# Fitting a minibinder to a helical WXG100 surface

A surface made of helices poses a problem of fit. Leucines and aromatic rings stand beside small alanines, serines and acidic side chains, so a partner has to follow an uneven contour while paying for any polar group it takes out of water. The target here, a WXG100 family type VII secretion target from Actinomyces, offers just such a surface.

Target sequence: MSDLVVKDGVLDWLAQDLSRAQGEWEYSWSQLDGGMGAAQAEWSGQAASAADSTYSSASQSGQDLSLMLMELIAAVRYADDLYATAERQVASMWSL

The binder is a 93-residue minibinder that meets it with its first and third helices.

Starting sequence: SKPTQKVLKILKRKIYIAASVLRILIKVMEILIKVHPDDKDMVKEFDDLIKESKEKIDKVDDQDTDIEKMNFIKELDNLIDKIRKALLKVVNN

Predicted complex (target, then binder):
């Protein structure tokens, strides 16, 4: 029961969950971008400038997270393949 | 105003998405600790990152203003970046 170090397919499930989160992040970002654009079109002066400055900072962070998720998904999938391969190699060593 | 309320709603959703990423990464780090229990430096680094992640997750509802929410998103982003770097060291070894 507790003998399995890595359950079959768990890392793949986690990579799929990360991919779903990435899609949700990118969609929510496009909604924020549209929302701020609409607000700027209707606002003027200091209120629009303050909101734009805050948005610019969040925009840079949001784009960085999407790139990080791409790398994380690839890394988790690579680890899944590595451990599956190692398990097959150990199993084949004991085969008759 | 409607635009401000829409922005706050979207920022709250983004905080929850980033928190869900941290929850997934906690599980990944826990698995890697099980696979490499003798790598004491990695185990300590991941344990510290798991603790920090749980502390941030506990605060997802504590951000009231748009500025606070945006700053918190940046904090989550920075933590995810730290986890990315630590995880890539282990995976690429």
């Amino acid at each position: 029961m507790s003998d399995l170090v890595v359950k079959d397919g768990v890392l793949d499930w986690l990579a799929q969950d990360l991919s779903r989160a990435q899609g949700e992040w990118e969609y929510s970002w496009s909604q924020l971008d549209g929302g701020m654009g609409a607000a700027q079109a209707e606002w003027s002066g200091q209120a629009a400038s303050a909101a734009d400055s805050t948005y610019s900072s969040a925009s840079q962070s949001g784009q960085d997270l999407s790139l990080m998720l791409m790398e994380l998904i690839a890394a988790v999938r690579y680890a899944d393949d590595l451990y599956a391969t190692a398990e097959r190699q150990v199993a084949s060593m004991w085969s008759l | 105003s409607k635009p401000t309320q829409k922005v706050l709603k979207i920022l709250k959703r983004k905080i929850y998405i980033a928190a869900s990423v941290l929850r997934i990464l906690i599980k990944v780090m826990e698995i890697l600790i099980k696979v490499h229990p003798d790598d004491k430096d990695m185990v300590k680094e991941f344990d510290d990152l798991i603790k920090e992640s749980k502390e941030k997750i506990d605060k997802v509802d504590d951000q009231d203003t748009d500025i606070e929410k945006m700053n918190f998103i940046k904090e989550l982003d920075n933590l995810i970046d730290k986890i990315r770097k630590a995880l890539l060291k282990v995976v690429n070894n």

All structures and binding effects below are model predictions, and experiments could tell a different story. Each trial makes one substitution in the working design, meaning the best variant so far, and is compared with it.

## Trial 1: M70T

M70T, in the binder's third helix, weakens the modelled interaction. Methionine lies against target T54 and A58, whereas threonine touches S57 and A58 and gives up T54. The short, polar side chain probably covers this patch less well, and M70 stays.

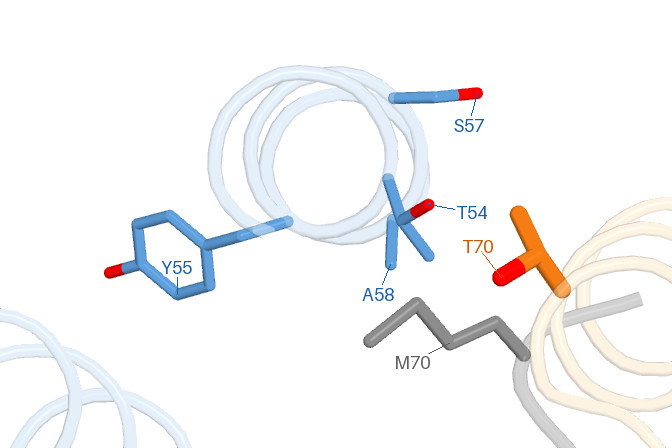
M70T beside target T54, Y55, S57 and A58, with the old side chain gray, the new one orange and target residues blue. Each close-up shows one of several predicted models, with close polar atoms joined by dashes; the text goes by what most predictions agree on, which may be fewer bonds.

## Trial 2: M70L

With M70L, the modelled interaction also gets weaker. Leucine keeps target T54 and A58 and adds Y55. Elsewhere, the binder's N-terminal end gains contacts, while its V35 loses target V5. These changes do not readily explain the decline, and leucine is not kept.

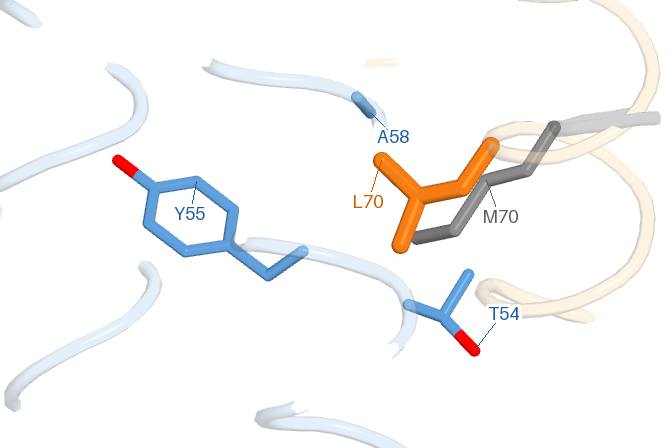
M70L with target T54, Y55 and A58.

## Trial 3: L11I

L11I, in the first helix, makes the modelled interaction much weaker. Leucine rests against target L32, but isoleucine only grazes target A58. Binder K14 also loses its hydrogen bond to target S28, and binder M70 parts from A58. The two isomers are similarly greasy, so the likely problem is shape: isoleucine branches closer to the backbone. Leucine stays.

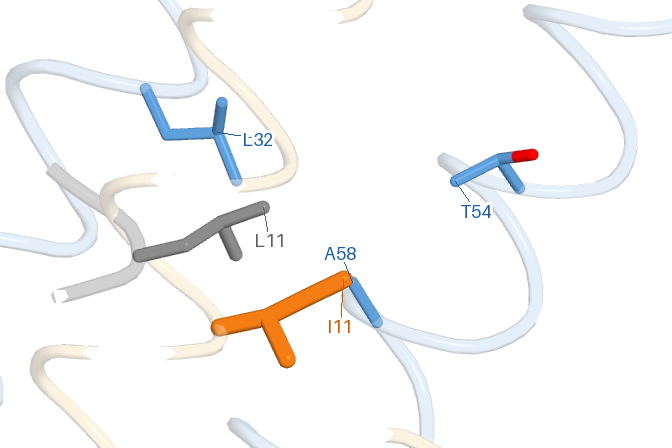
L11I with target L32, T54 and A58.

## Trial 4: I17M

The modelled interaction becomes far weaker with I17M. The first-helix isoleucine fits against target A21, E24 and W25, and with methionine the binder cannot be placed reliably on the target. A compact branched side chain may suit this spot better than a long flexible one, though there are no dependable new contacts to examine. I17 remains.

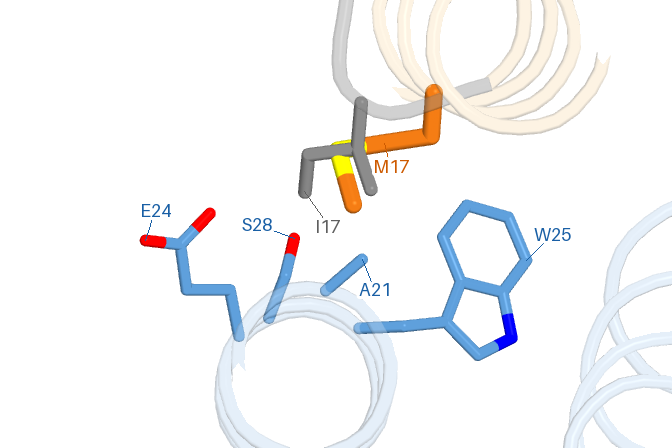
I17M with target A21, E24, W25 and S28.

## Trial 5: R84M

R84M, in the third helix, sharply weakens the modelled interaction. Arginine does two jobs, lying along target M68, E71 and L72 and forming a salt bridge with E71. Methionine has no charge to offer that partner, a plausible cause, although the variant yields no trustworthy bound arrangement to inspect. R84 is retained.

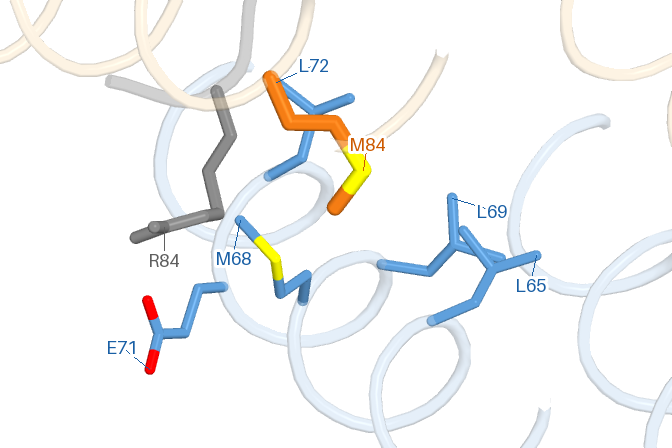
R84M with target L65, M68, L69, E71 and L72.

## Trial 6: D77V

D77V, also in the third helix, strengthens the modelled interaction. Aspartate hydrogen-bonds to target S61 but sits near another negative charge, target D64. Valine instead meets target L65 and M68. Relief of repulsion and added nonpolar contact may both contribute, and D77V enters the working design.

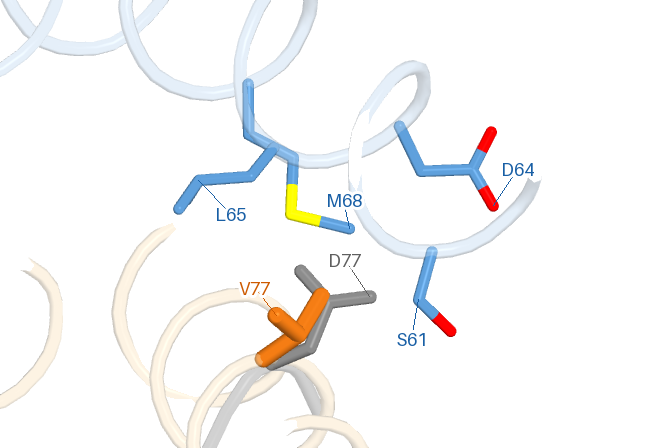
D77V with target S61, D64, L65 and M68.

## Trial 7: V28I

V28I leaves the modelled interaction about the same. Either side chain on the first helix touches target L14 and V76, and contacts elsewhere are both gained and lost. The extra carbon appears to add little, so valine stays.

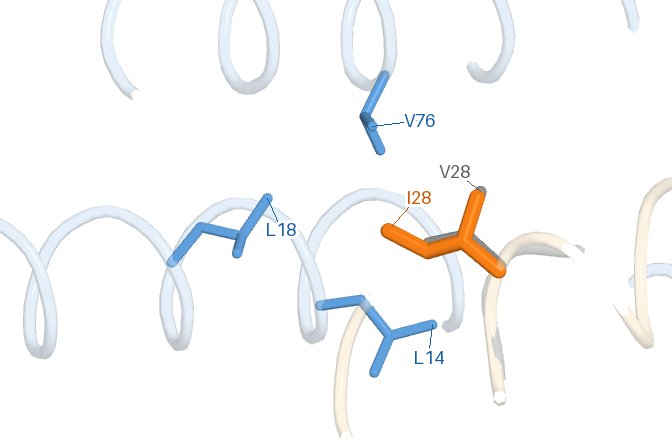
V28I with target L14, L18 and V76.

## Trial 8: D66I

With D66I, the modelled interaction gets stronger. This third-helix aspartate has no consistent partner, whereas isoleucine reaches target W43, and the neighbouring binder I67 picks up target A51. The gain may come from extending the interface to the tryptophan's loop. D66I is carried forward alongside D77V.

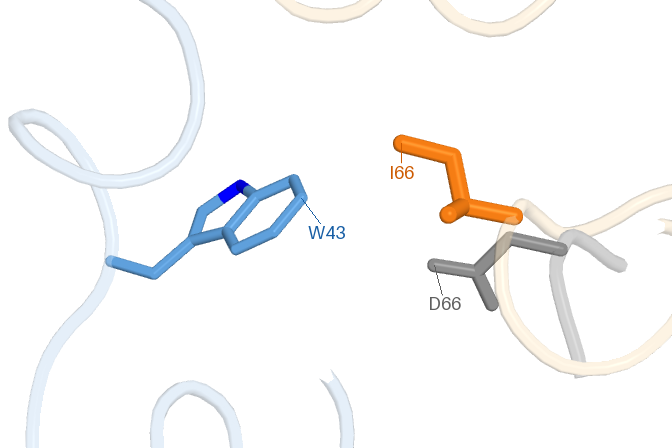
D66I with target W43.

## Trial 9: K14L

K14L, in the first helix, makes the modelled interaction stronger. Lysine runs past target W25, S28 and W29, hydrogen-bonding to S28 and the backbone of W25. Leucine gives up those bonds, keeps the same neighbours and adds target L32. Some surrounding contacts shift too, but this tryptophan-lined patch seems to suit a medium nonpolar side chain better than a charged one. K14L joins the working design.

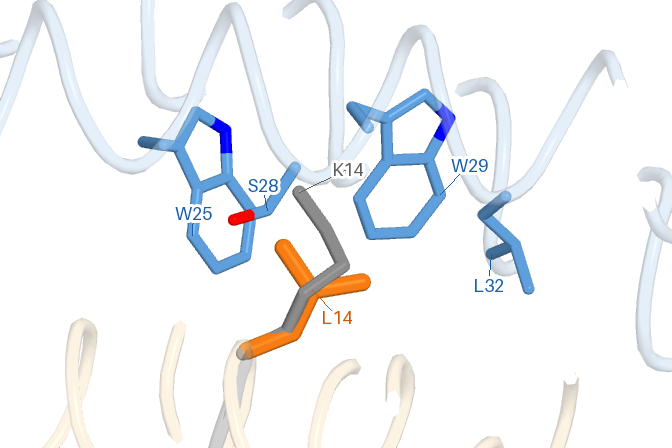
K14L with target W25, S28, W29 and L32.

## Trial 10: V35N

The modelled interaction is essentially unchanged by V35N, at the end of the first helix. Asparagine keeps valine's contact with target Y83 and adds target L4. An extra contact need not bring a net benefit, and V35 stays.

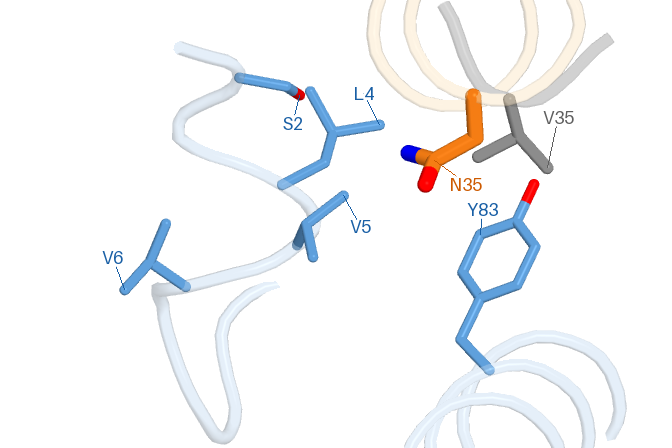
V35N with target S2, L4, V5, V6 and Y83.

## Trial 11: R13N

R13N makes little difference to the modelled interaction. In the working design, this first-helix arginine hydrogen-bonds to target S28, and asparagine does likewise. Length and positive charge appear dispensable here, but with nothing gained, R13 remains.

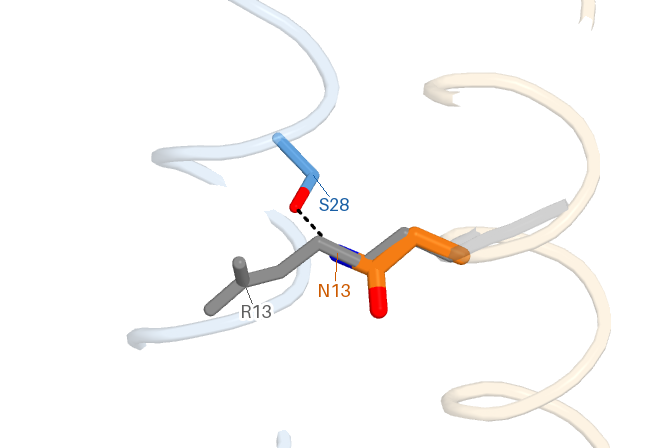
R13N with target S28.

## Trial 12: I66E

After I66E, the modelled interaction holds about level. Glutamate still leans on target W43, although binder M70 loses target A51. This refines the reading of D66I: since a longer acid does about as well as isoleucine, reaching W43 probably matters more than removing the charge. I66 is kept.

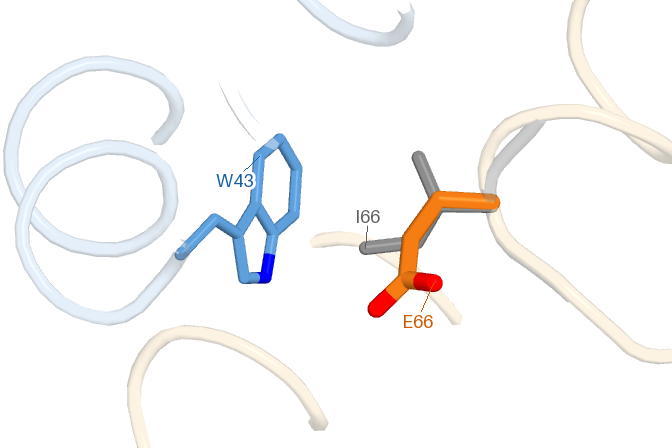
I66E with target W43.

## Trial 13: L14W

L14W weakens the modelled interaction greatly. Tryptophan touches target W25, S28, W29 and L32, as leucine does, and even adds a hydrogen bond to S28. However, binder V7, L11 and M70 lose target A39, L32 and A51, respectively. The bulky ring may disturb the fit around it, and leucine stays.

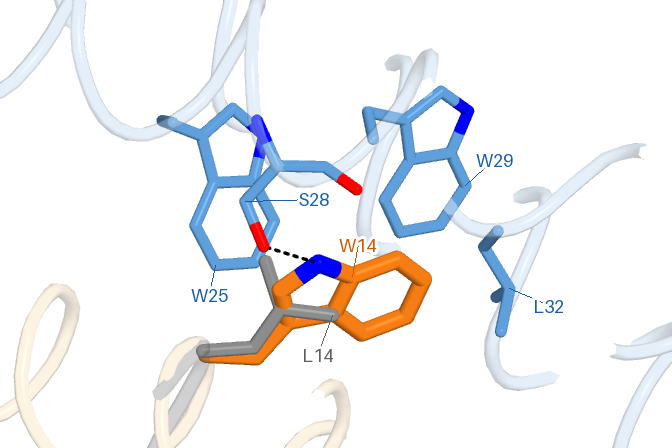
L14W with target W25, S28, W29 and L32.

## Trial 14: M70L

On the current working design, M70L leaves the modelled interaction roughly where it was. Methionine now touches target A51, T54, Y55 and A58, and leucine keeps all but A51. The same substitution is unfavorable in the starting design, suggesting that its effect depends on the surrounding interface. M70 remains.

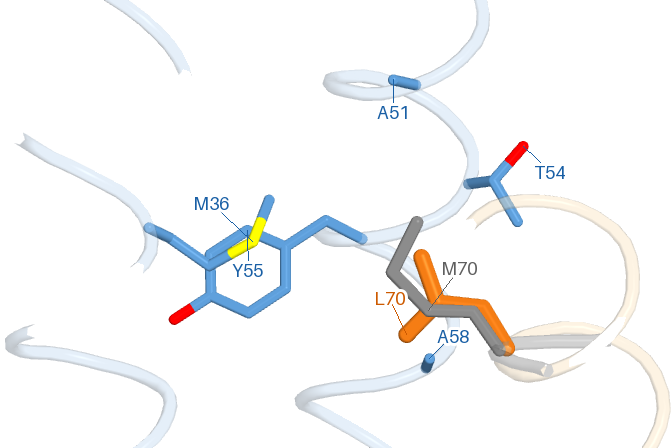
M70L with target M36, A51, T54, Y55 and A58.

## Trial 15: K74I

K74I, in the third helix, has no clear effect on the modelled interaction. Isoleucine loses lysine's hydrogen bond to target S57 but stays against S57 and A58. That bond may be worth little in competition with water. The working design keeps K74.

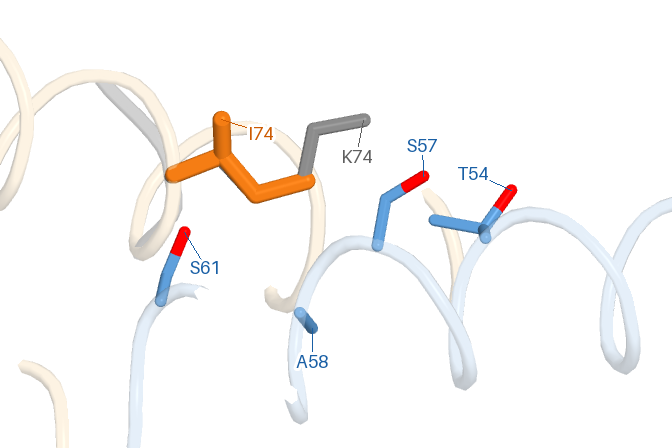
K74I with target T54, S57, A58 and S61.

## Trial 16: K74V

The modelled interaction stays much the same with K74V. Valine also maintains contact with target S57 and A58 without the hydrogen bond, so the position seems to tolerate a smaller side chain too. Lysine is retained.

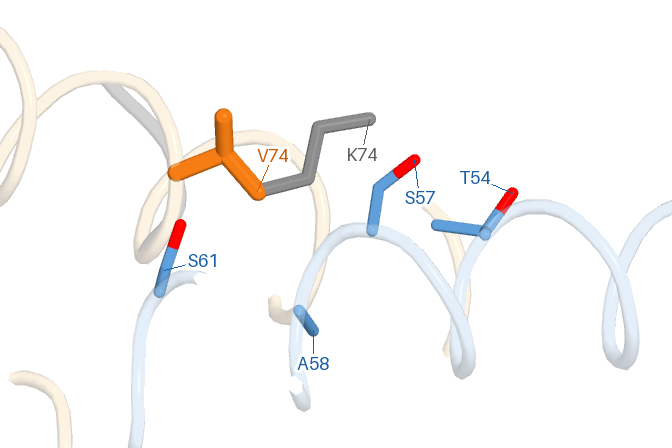
K74V with target T54, S57, A58 and S61.

## Trial 17: M70F

M70F produces no appreciable change in the modelled interaction. Phenylalanine keeps target T54, Y55 and A58, loses A51, and extends to target L32 and M36. There appears to be room for a ring, but its wider reach brings no advantage, and methionine stays.

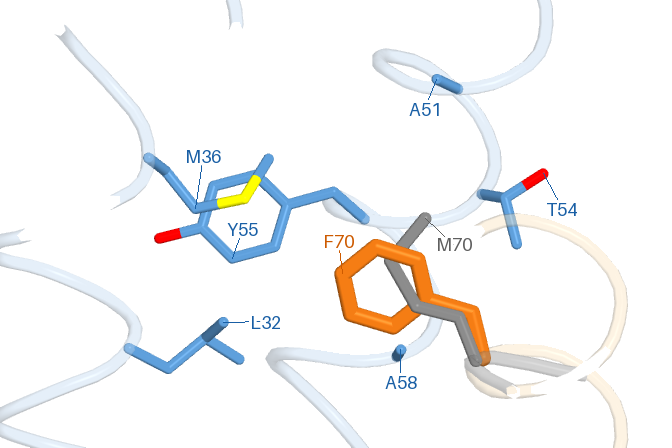
M70F with target L32, M36, A51, T54, Y55 and A58.

## K14L+D66I+D77V

The best design in the series carries K14L+D66I+D77V. Its modelled interaction is much stronger than that of the starting design, and its interface is predicted with confidence.

Final sequence: SKPTQKVLKILKRLIYIAASVLRILIKVMEILIKVHPDDKDMVKEFDDLIKESKEKIDKVDDQDTIIEKMNFIKELVNLIDKIRKALLKVVNN

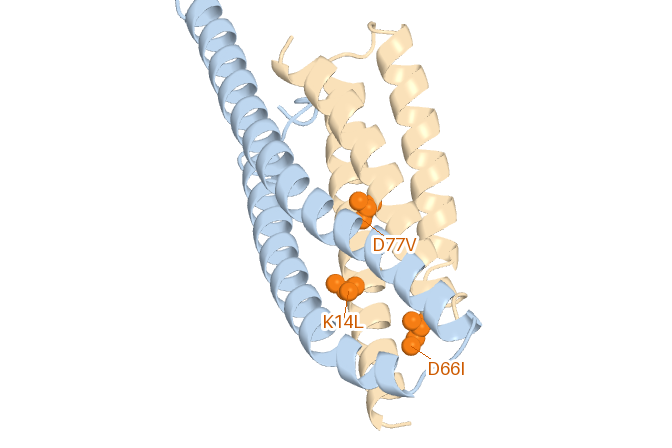
The whole final complex, with the target pale blue, the binder pale orange and the side chains of K14L+D66I+D77V as orange spheres.

## What this target wants from a binder

The predictions favor a long, mostly nonpolar face with closely fitted side chains. On the binder's first helix, that means leucine at 11 against target L32, leucine at 14 beside target W25 and W29, and isoleucine at 17 against target A21, E24 and W25. On the third helix, they favor valine at 77 near target L65, arginine at 84 paired with target E71, and a side chain at 66 that reaches target W43, whether isoleucine or glutamate.

Binder position 70 suits a sizeable hydrophobic residue, with methionine, leucine and phenylalanine comparable once the three retained substitutions are present. Positions 13, 28, 35 and 74 tolerate the alternatives tried.

The predictions argue against an acid at binder position 77 near target D64, lysine or tryptophan at 14, threonine at 70 and methionine in place of R84. They also caution against seemingly conservative swaps at 11 and 17, where being hydrophobic is not enough and shape appears to decide the fit.